# Design review: a minibinder against a DUF3343 domain-containing protein

The target is a DUF3343 domain-containing protein from unclassified Bacillota; the sequence may be one domain of it. Structures and outcomes here are computed: each result is a modelled shift in binding, not one observed at the bench.

Target sequence: MFSYLFTFRSQTAAQSGRRILYEAGLWTQLRRAPQEVSSLGCTWGVYVEGADGVHAAQLLRAWSSPVSGAYRVHPNGFLEKAQL

Starting minibinder: SPAEILEKFKKLLKEAKSEEEMLEVMEAAGIAINREVEKNGDAAEGRRLYREIFEYKLKEAAARQ

In silico complex, binder last:
């Protein structure tokens, strides 16, 4: 289950973040960010399988990825701001 | 099915001509596996399938150096 979402202000930044996580073997999906976190409609997100959410945050920080937000994705679709 | 997913995506990885194509194949594999998990509820199996395909990708990438 994809239980974590990292958002980015551009597609290029999101693709770079995806590559960092992909090279580490994490199961991720790149998608447009949900509207409730995409106030200007241009935000992209990298969804991470829940077992890897903390590890993903550590990797993105280690490589200075410009993450704009981090969220836990609940089964009903609610996004909870995450402390990662 | 799990066996069909493994066969398909390992073949696509073998046919990929660049690291970017391999990344795209892995993203497609992740989507297909997620679709399978949505049907059967087995997220642990999905994670194992993804990992097996990723390890195959590492093997193919190493063979090309």
């Amino acid at each position: 289950m994809f239980s974590y979402l990292f958002t980015f202000r551009s597609q290029t930044a999101a693709q770079s973040g995806r590559r960092i996580l992909y090279e580490a073997g994490l199961w991720t999906q790149l998608r447009r960010a949900p509207q409730e976190v995409s106030s200007l409609g241009c935000t992209w997100g990298v969804y991470v399988e829940g077992a890897d959410g903390v590890h993903a945050a550590q990797l993105l920080r280690a490589w200075s990825s410009p993450v704009s937000g981090a969220y836990r994705v609940h089964p009903n679709g609610f996004l909870e701001k995450a402390q990662l | 099915s799990p066996a069909e997913i493994l066969e398909k995506f390992k073949k696509l990885l073998k046919e990929a001509k660049s690291e970017e194509e391999m990344l795209e194949v892995m993203e497609a594999a992740g989507i297909a596996i997620n679709r399978e998990v949505e049907k059967n509820g087995d997220a642990a199996e999905g994670r194992r399938l993804y990992r097996e395909i990723f390890e195959y990708k590492l093997k193919e990438a190493a063979a090309r150096q």

The starting design, the first baseline, sits on the target with its second and third helices. From helix 2, the binder's Leu23 and Met26 pack on the target's Tyr22, Glu27 forms a salt bridge with Arg18, Ile33 packs on Trp27, and Asn34 packs on Phe2. Gly30 adds a hydrogen bond from its backbone to Trp27. From helix 3, Arg47 pairs with Glu49 and Asp52 and packs on Trp27, which Tyr50 also covers. Phe54 packs on Tyr22 and Gly25, and Lys57 on Tyr22. The site is thus mixed: aromatic surface flanked by charges of both signs.

## 1. Arginine 47 to methionine

This helix 3 mutation is predicted to be strongly harmful, so the baseline stays. In the baseline, Arg47 forms salt bridges with the target's Glu49 and Asp52 while packing on Trp27. The variant has no reliable modelled placement, so its new contacts can't be read. Methionine could still offer packing but carries no charge, and losing the pairing with two acidic residues is the likely problem.

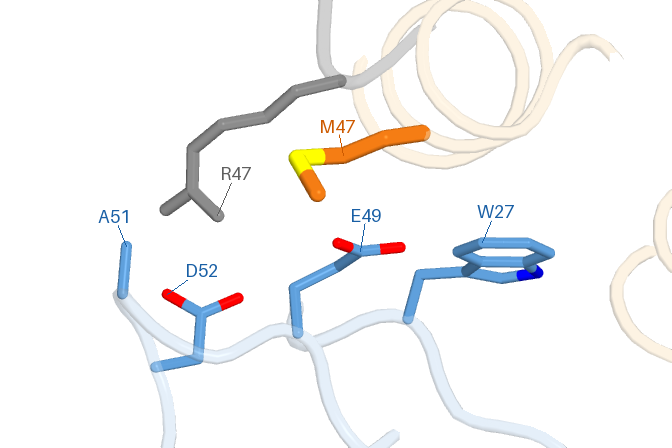
Arginine 47 to methionine, with the old side chain in gray, the new one in orange and the target's Trp27, Glu49, Ala51 and Asp52 in blue. Only one of the repeated predictions is pictured each time, with dashes for its possible hydrogen bonds; a bond that most other predictions lack is treated as absent in the text.

## 2. Asparagine 34 to leucine, with valine 37 to glutamate

Together, these helix 2 mutations are predicted to be strongly harmful, and neither is kept. In the baseline, Asn34 packs on the target's Phe2, and Val37 only grazes Trp27. The variant isn't placed with confidence. Glutamate beside an aromatic residue may be a poor exchange for valine, but the two changes came together and the blame can't be divided.

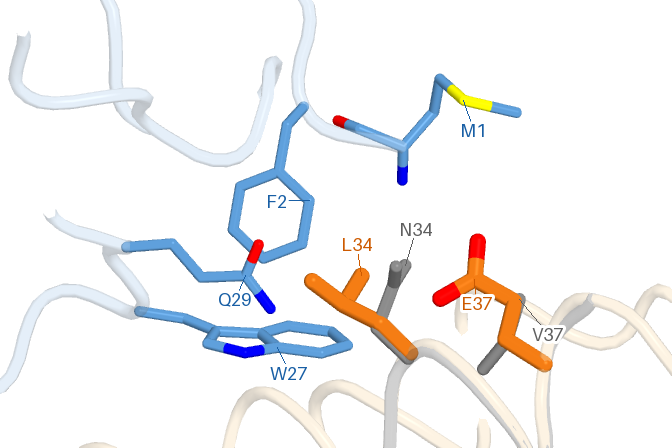
Asparagine 34 to leucine and valine 37 to glutamate, near the target's Met1, Phe2, Trp27 and Gln29.

## 3. Phenylalanine 54 to glutamine

This helix 3 mutation is predicted to be strongly harmful; the starting design remains the baseline. Phe54 packs on the target's Tyr22 and Gly25. With glutamine, the model gives no dependable position for the binder. Glutamine is polar and lacks an aromatic ring, so it probably can't replace that greasy contact.

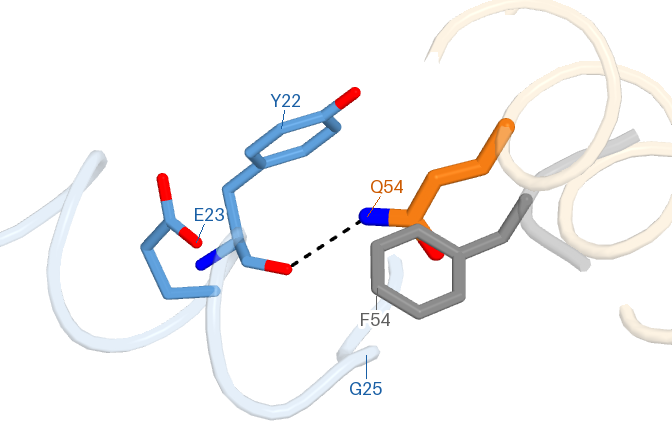
Phenylalanine 54 to glutamine, near the target's Tyr22, Glu23 and Gly25.

## 4. Glycine 46 to leucine

The variant is predicted to be strongly harmful and is set aside. Gly46, on helix 3, lies close to the target's Trp27 while making little contact with it. No trustworthy pose emerges for the leucine version. The likely reason is size: a bulky side chain appears where there was none, perhaps with too little room beside Trp27.

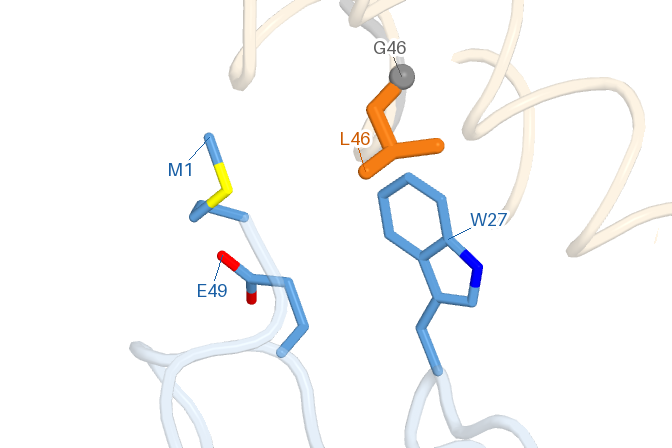
Glycine 46 to leucine, near the target's Met1, Trp27 and Glu49.

## 5. Asparagine 34 to glutamate

On its own, this helix 2 mutation is predicted to be strongly helpful, and it becomes part of the new baseline. The binder shifts on the target, and residue 34 exchanges its packing on Phe2 for a much richer setting. Glu34 forms a salt bridge with Arg18, hydrogen-bonds to Tyr22, and packs on Trp27, Thr28 and Gln29.

The shift has costs: Leu23 and Met26 leave Tyr22, and the binder's Glu27 trades its salt bridge with Arg18 for one with Arg19. There are gains too, as Gly30's backbone now hydrogen-bonds to Tyr22 and Ile31 packs on Arg18. The inferred advantage is charge, since glutamate can pair with Arg18 and neutral asparagine can't.

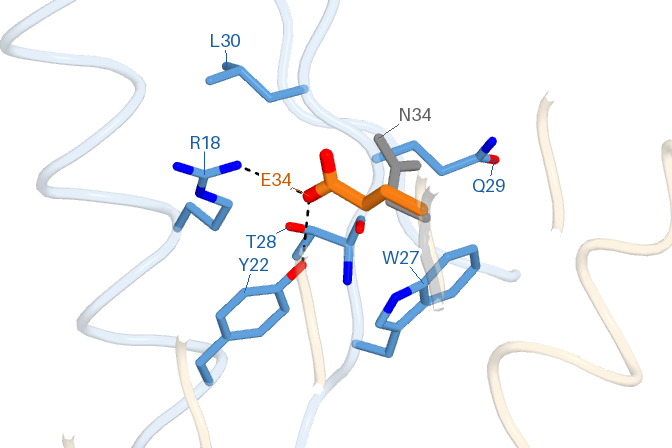
Asparagine 34 to glutamate, near the target's Arg18, Tyr22, Trp27, Thr28, Gln29 and Leu30.

## 6. Tyrosine 50 to phenylalanine

Against the glutamate 34 baseline, this helix 3 mutation is predicted to be harmless, with no clear gain, so Tyr50 stays. Tyr50 hydrogen-bonds to the backbone of the target's Tyr22 and packs on Tyr22, Gly25, Leu26 and Trp27. Phe50 keeps all of that packing and loses only the hydrogen bond, while Glu34 lets go of Thr28. The shared aromatic ring probably matters more here than the hydroxyl.

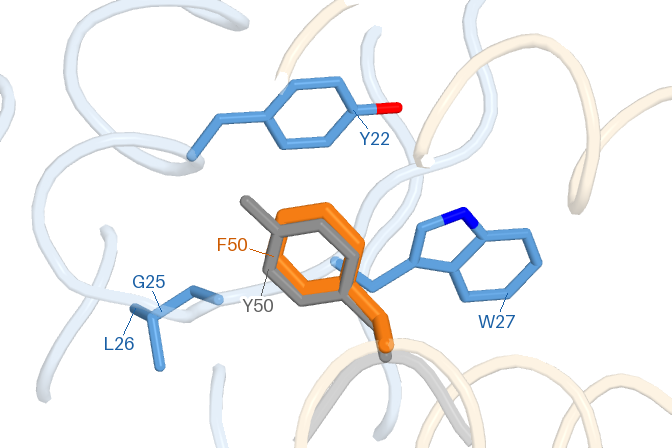
Tyrosine 50 to phenylalanine, near the target's Tyr22, Gly25, Leu26 and Trp27.

## 7. Glutamate 27 to tyrosine

This helix 2 mutation is predicted to be helpful, and it joins glutamate 34 in the baseline. Glu27 had a salt bridge with the target's Arg19. Tyr27 instead hydrogen-bonds to Arg18 and packs on Arg19 and Tyr22, while the binder's Glu24 takes over the salt bridge with Arg19. The benefit plausibly comes from adding an aromatic surface without leaving Arg19 unpaired.

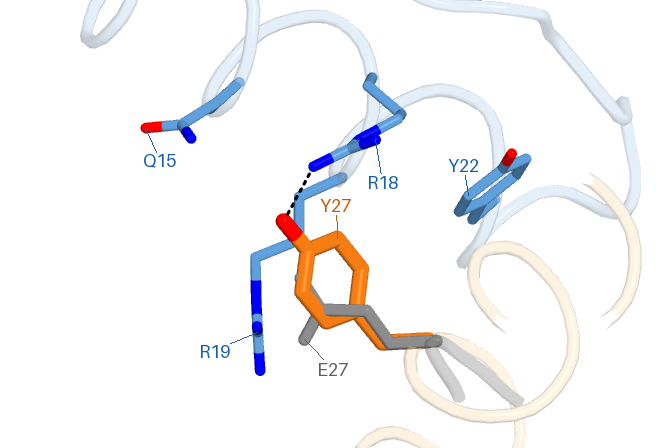
Glutamate 27 to tyrosine, near the target's Gln15, Arg18, Arg19 and Tyr22.

## 8. Valine 37 to tryptophan, with alanine 43 to glutamate

The pair is predicted to be strongly harmful, and the baseline is unchanged. The new residues themselves gain contacts: Trp37 keeps Trp27 and adds Gln29 and Arg31, while Glu43, on helix 3, hydrogen-bonds to Gln29. Elsewhere, Tyr27 loses its hydrogen bond to Arg18, Ile31 its packing on Arg18, and Glu34 its packing on Trp27. The large tryptophan may disturb these neighbors, though the paired change leaves each mutation's share unknown.

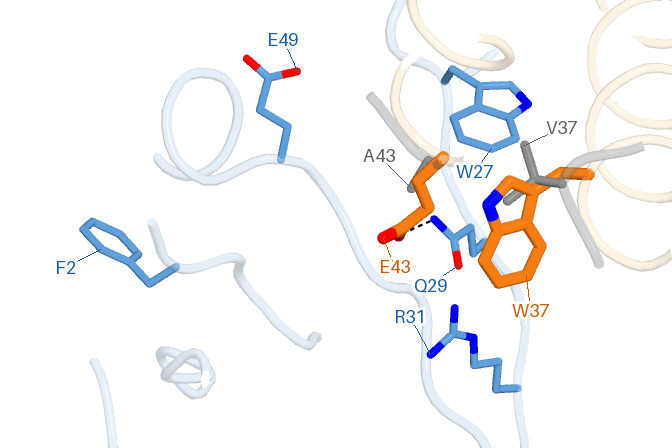
Valine 37 to tryptophan and alanine 43 to glutamate, near the target's Phe2, Trp27, Gln29, Arg31 and Glu49.

## 9. Phenylalanine 54 to lysine

At this helix 3 position, lysine is predicted to be strongly harmful and isn't carried forward. In the current baseline, Phe54 packs on the target's Ala24 and Gly25; Lys54 keeps only Gly25. Arg47 gains packing on Trp27 but loses its salt bridge with Asp52, and Tyr27 loses its hydrogen bond to Arg18. As with glutamine, a polar side chain seems a poor stand-in for an aromatic one.

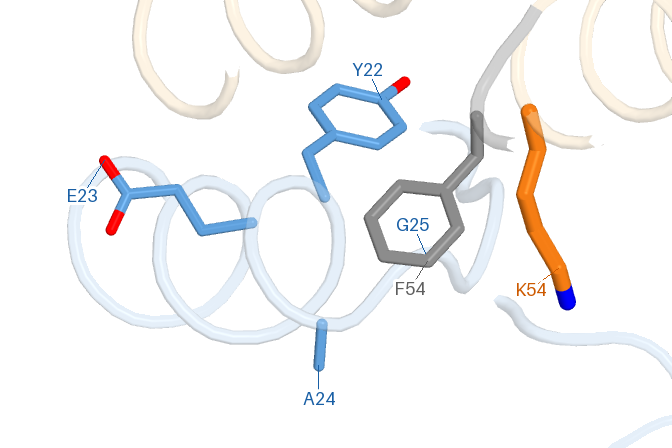
Phenylalanine 54 to lysine, near the target's Tyr22, Glu23, Ala24 and Gly25.

## 10. Glutamate 34 to serine

This single helix 2 mutation is predicted to be strongly harmful, so Glu34 is retained. It had been bound to Arg18 by a salt bridge, to Tyr22 and the backbone of Leu30 by hydrogen bonds, and packed against Trp27, Thr28 and Gln29. Ser34 keeps just a hydrogen bond to Gln29.

The binder shifts again, with Leu23 and Met26 back on Tyr22, and the Glu24–Arg19 salt bridge and the Tyr27–Arg18 hydrogen bond are lost. Serine is short and uncharged, which probably explains why it can't hold this spot.

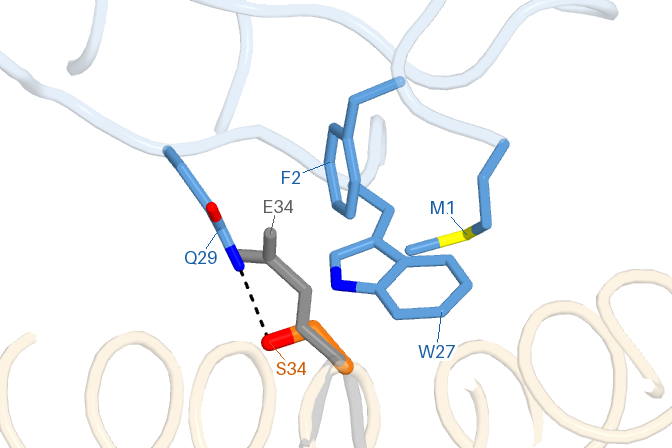
Glutamate 34 to serine, near the target's Met1, Phe2, Trp27 and Gln29.

## 11. Leucine 23 to lysine, with arginine 51 to lysine

This pair, one mutation on helix 2 and one on helix 3, is predicted to be helpful, and both enter the baseline. The contacts offer little explanation. Leu23 packs on the target's Glu23, whereas Lys23 merely brushes it. Residue 51 stays at the edge of the interface, near Gly25 and now also Leu26 and Asp52. A positive charge near Glu23 may help, but no salt bridge is modelled there, and the credit can't be assigned to either mutation.

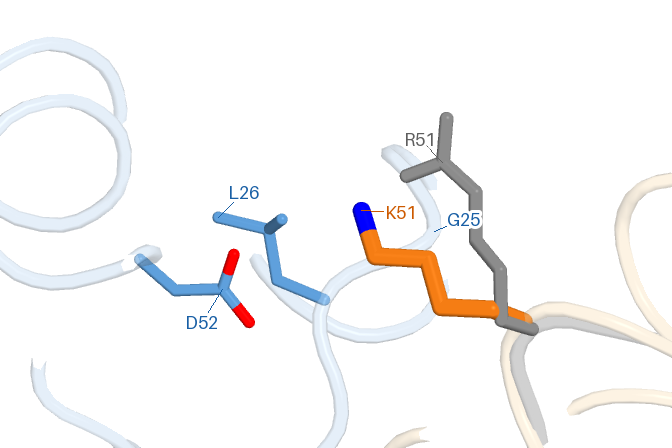
Arginine 51 to lysine, near the target's Gly25, Leu26 and Asp52.

## 12. Glutamate 34 to leucine, with valine 37 to phenylalanine

The double variant is predicted to be strongly harmful, leaving the baseline as it was. No convincing placement is available to show what the new side chains touch. What is at stake is clearer: leucine can't form Glu34's salt bridge with Arg18 or its hydrogen bonds. That loss probably contributes, although phenylalanine 37 may also do harm.

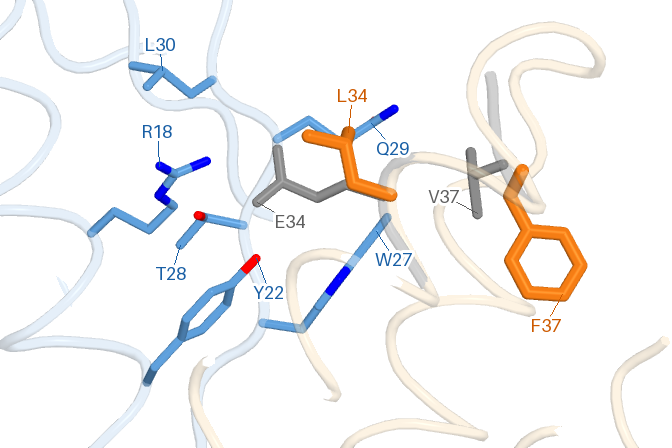
Glutamate 34 to leucine and valine 37 to phenylalanine, near the target's Arg18, Tyr22, Trp27, Thr28, Gln29 and Leu30.

## 13. Glutamate 34 to methionine, with valine 37 to phenylalanine

These helix 2 mutations are predicted to be strongly harmful together, and neither is adopted. This time the contacts are visible. Met34 packs only on the target's Gln29, Phe37 leaves Trp27 and scarcely meets Met1, and Gly30's backbone loses its hydrogen bond to Tyr22. Methionine has length but no charge, so the missing partner for Arg18 is again a likely factor, not an isolated one.

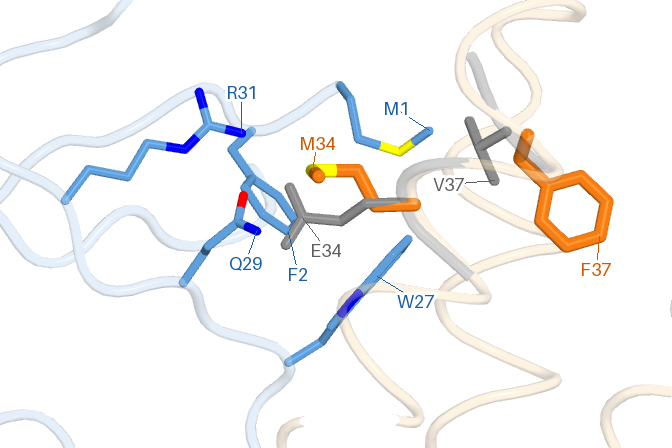
Glutamate 34 to methionine and valine 37 to phenylalanine, near the target's Met1, Phe2, Trp27, Gln29 and Arg31.

## 14. Glycine 46 to methionine, with tyrosine 50 to isoleucine

Both mutations lie on helix 3, and the variant is predicted to be strongly harmful; the baseline holds. Its pose is too uncertain to interpret. Isoleucine lacks the aromatic ring that phenylalanine 50 preserved, and methionine adds bulk beside Trp27, where leucine 46 also fared badly. Either could be responsible.

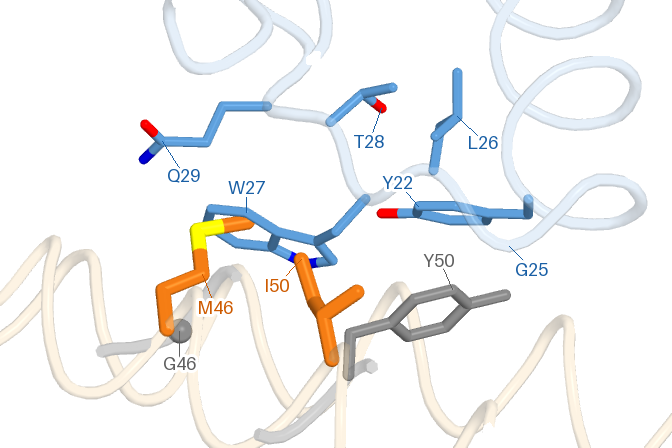
Tyrosine 50 to isoleucine and glycine 46 to methionine, near the target's Tyr22, Gly25, Leu26, Trp27, Thr28 and Gln29.

## 15. Glycine 30 to leucine

In the middle of helix 2's contact face, this mutation is predicted to be strongly harmful and is dropped. Leu30 does pack on the target's Arg18, Tyr22 and Trp27, but the backbone hydrogen bonds from residue 30 to Tyr22 and Trp27 disappear. So do Glu24's salt bridge with Arg19 and Tyr27's contacts with Arg18 and Arg19. Leucine's bulk probably prevents the close approach that glycine allows.

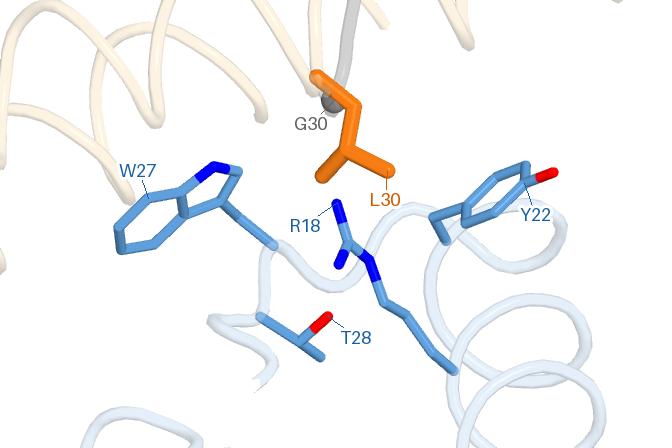
Glycine 30 to leucine, near the target's Arg18, Tyr22, Trp27 and Thr28.

## 16. Glutamate 34 to arginine, with phenylalanine 54 to methionine

The combination is predicted to be strongly harmful, and the baseline keeps Glu34 and Phe54. There is no settled pose to inspect. Arginine reverses the charge facing the target's Arg18, so repulsion is a reasonable inference. Methionine also removes the ring at 54, and its share is unresolved.

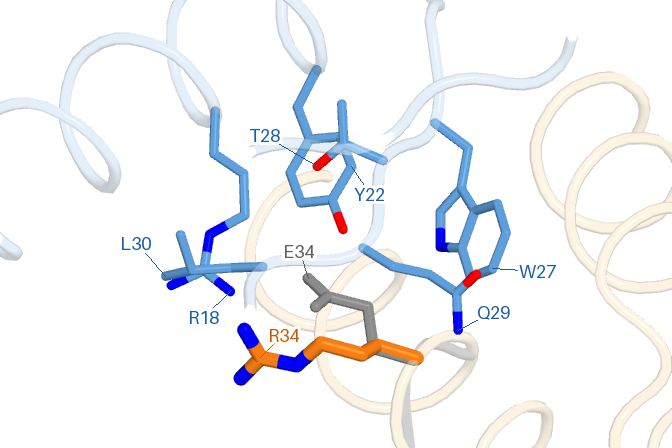
Glutamate 34 to arginine, near the target's Arg18, Tyr22, Trp27, Thr28, Gln29 and Leu30.

## The best design and what this target wants

The best design is the baseline set by the lysine 23 and lysine 51 variant, which also carries glutamate 34 and tyrosine 27. Relative to the starting design, its combined changes are predicted to be strongly helpful.

Final minibinder: SPAEILEKFKKLLKEAKSEEEMKEVMYAAGIAIEREVEKNGDAAEGRRLYKEIFEYKLKEAAARQ

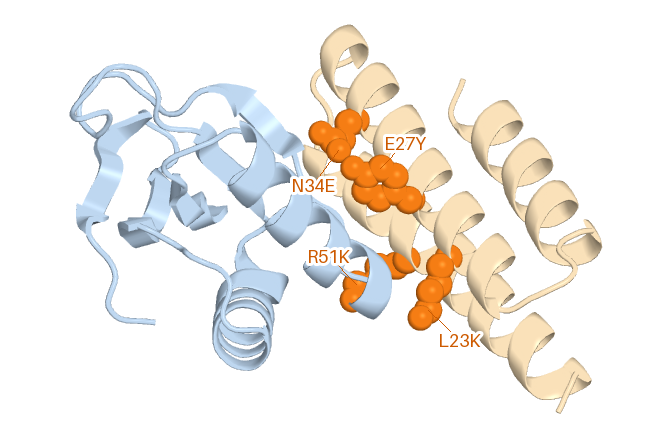
The whole final complex, with the target in pale blue, the binder in pale orange and the side chains that differ from the start as orange spheres.

The predictions favor a negative charge at binder position 34, facing the target's Arg18. Glutamate gives the large gain, and serine alone undoes it. Leucine, methionine and arginine also fail there, though always alongside another mutation. At 27, tyrosine is favored over glutamate, with Glu24 covering Arg19.

On helix 3, the predictions favor keeping Arg47 for the acidic Asp52, and an aromatic residue at 50, where tyrosine and phenylalanine are about equal. Phenylalanine is favored at 54, where glutamine and lysine each fail alone. Glycine is favored at 30 and 46: leucine is strongly harmful at either.

Valine 37 is best left alone for now, since glutamate, tryptophan and phenylalanine all appear in failed variants, but none was tried by itself. Lysines at 23 and 51 are favored only as a pair. The broader lesson is to match the target's arginines with acid or an aromatic, cover Tyr22 and Trp27 with rings, and avoid bulk where the helices run close. More contacts alone are no guarantee: leucine 30 and tryptophan 37 both gain packing in variants predicted to be strongly harmful.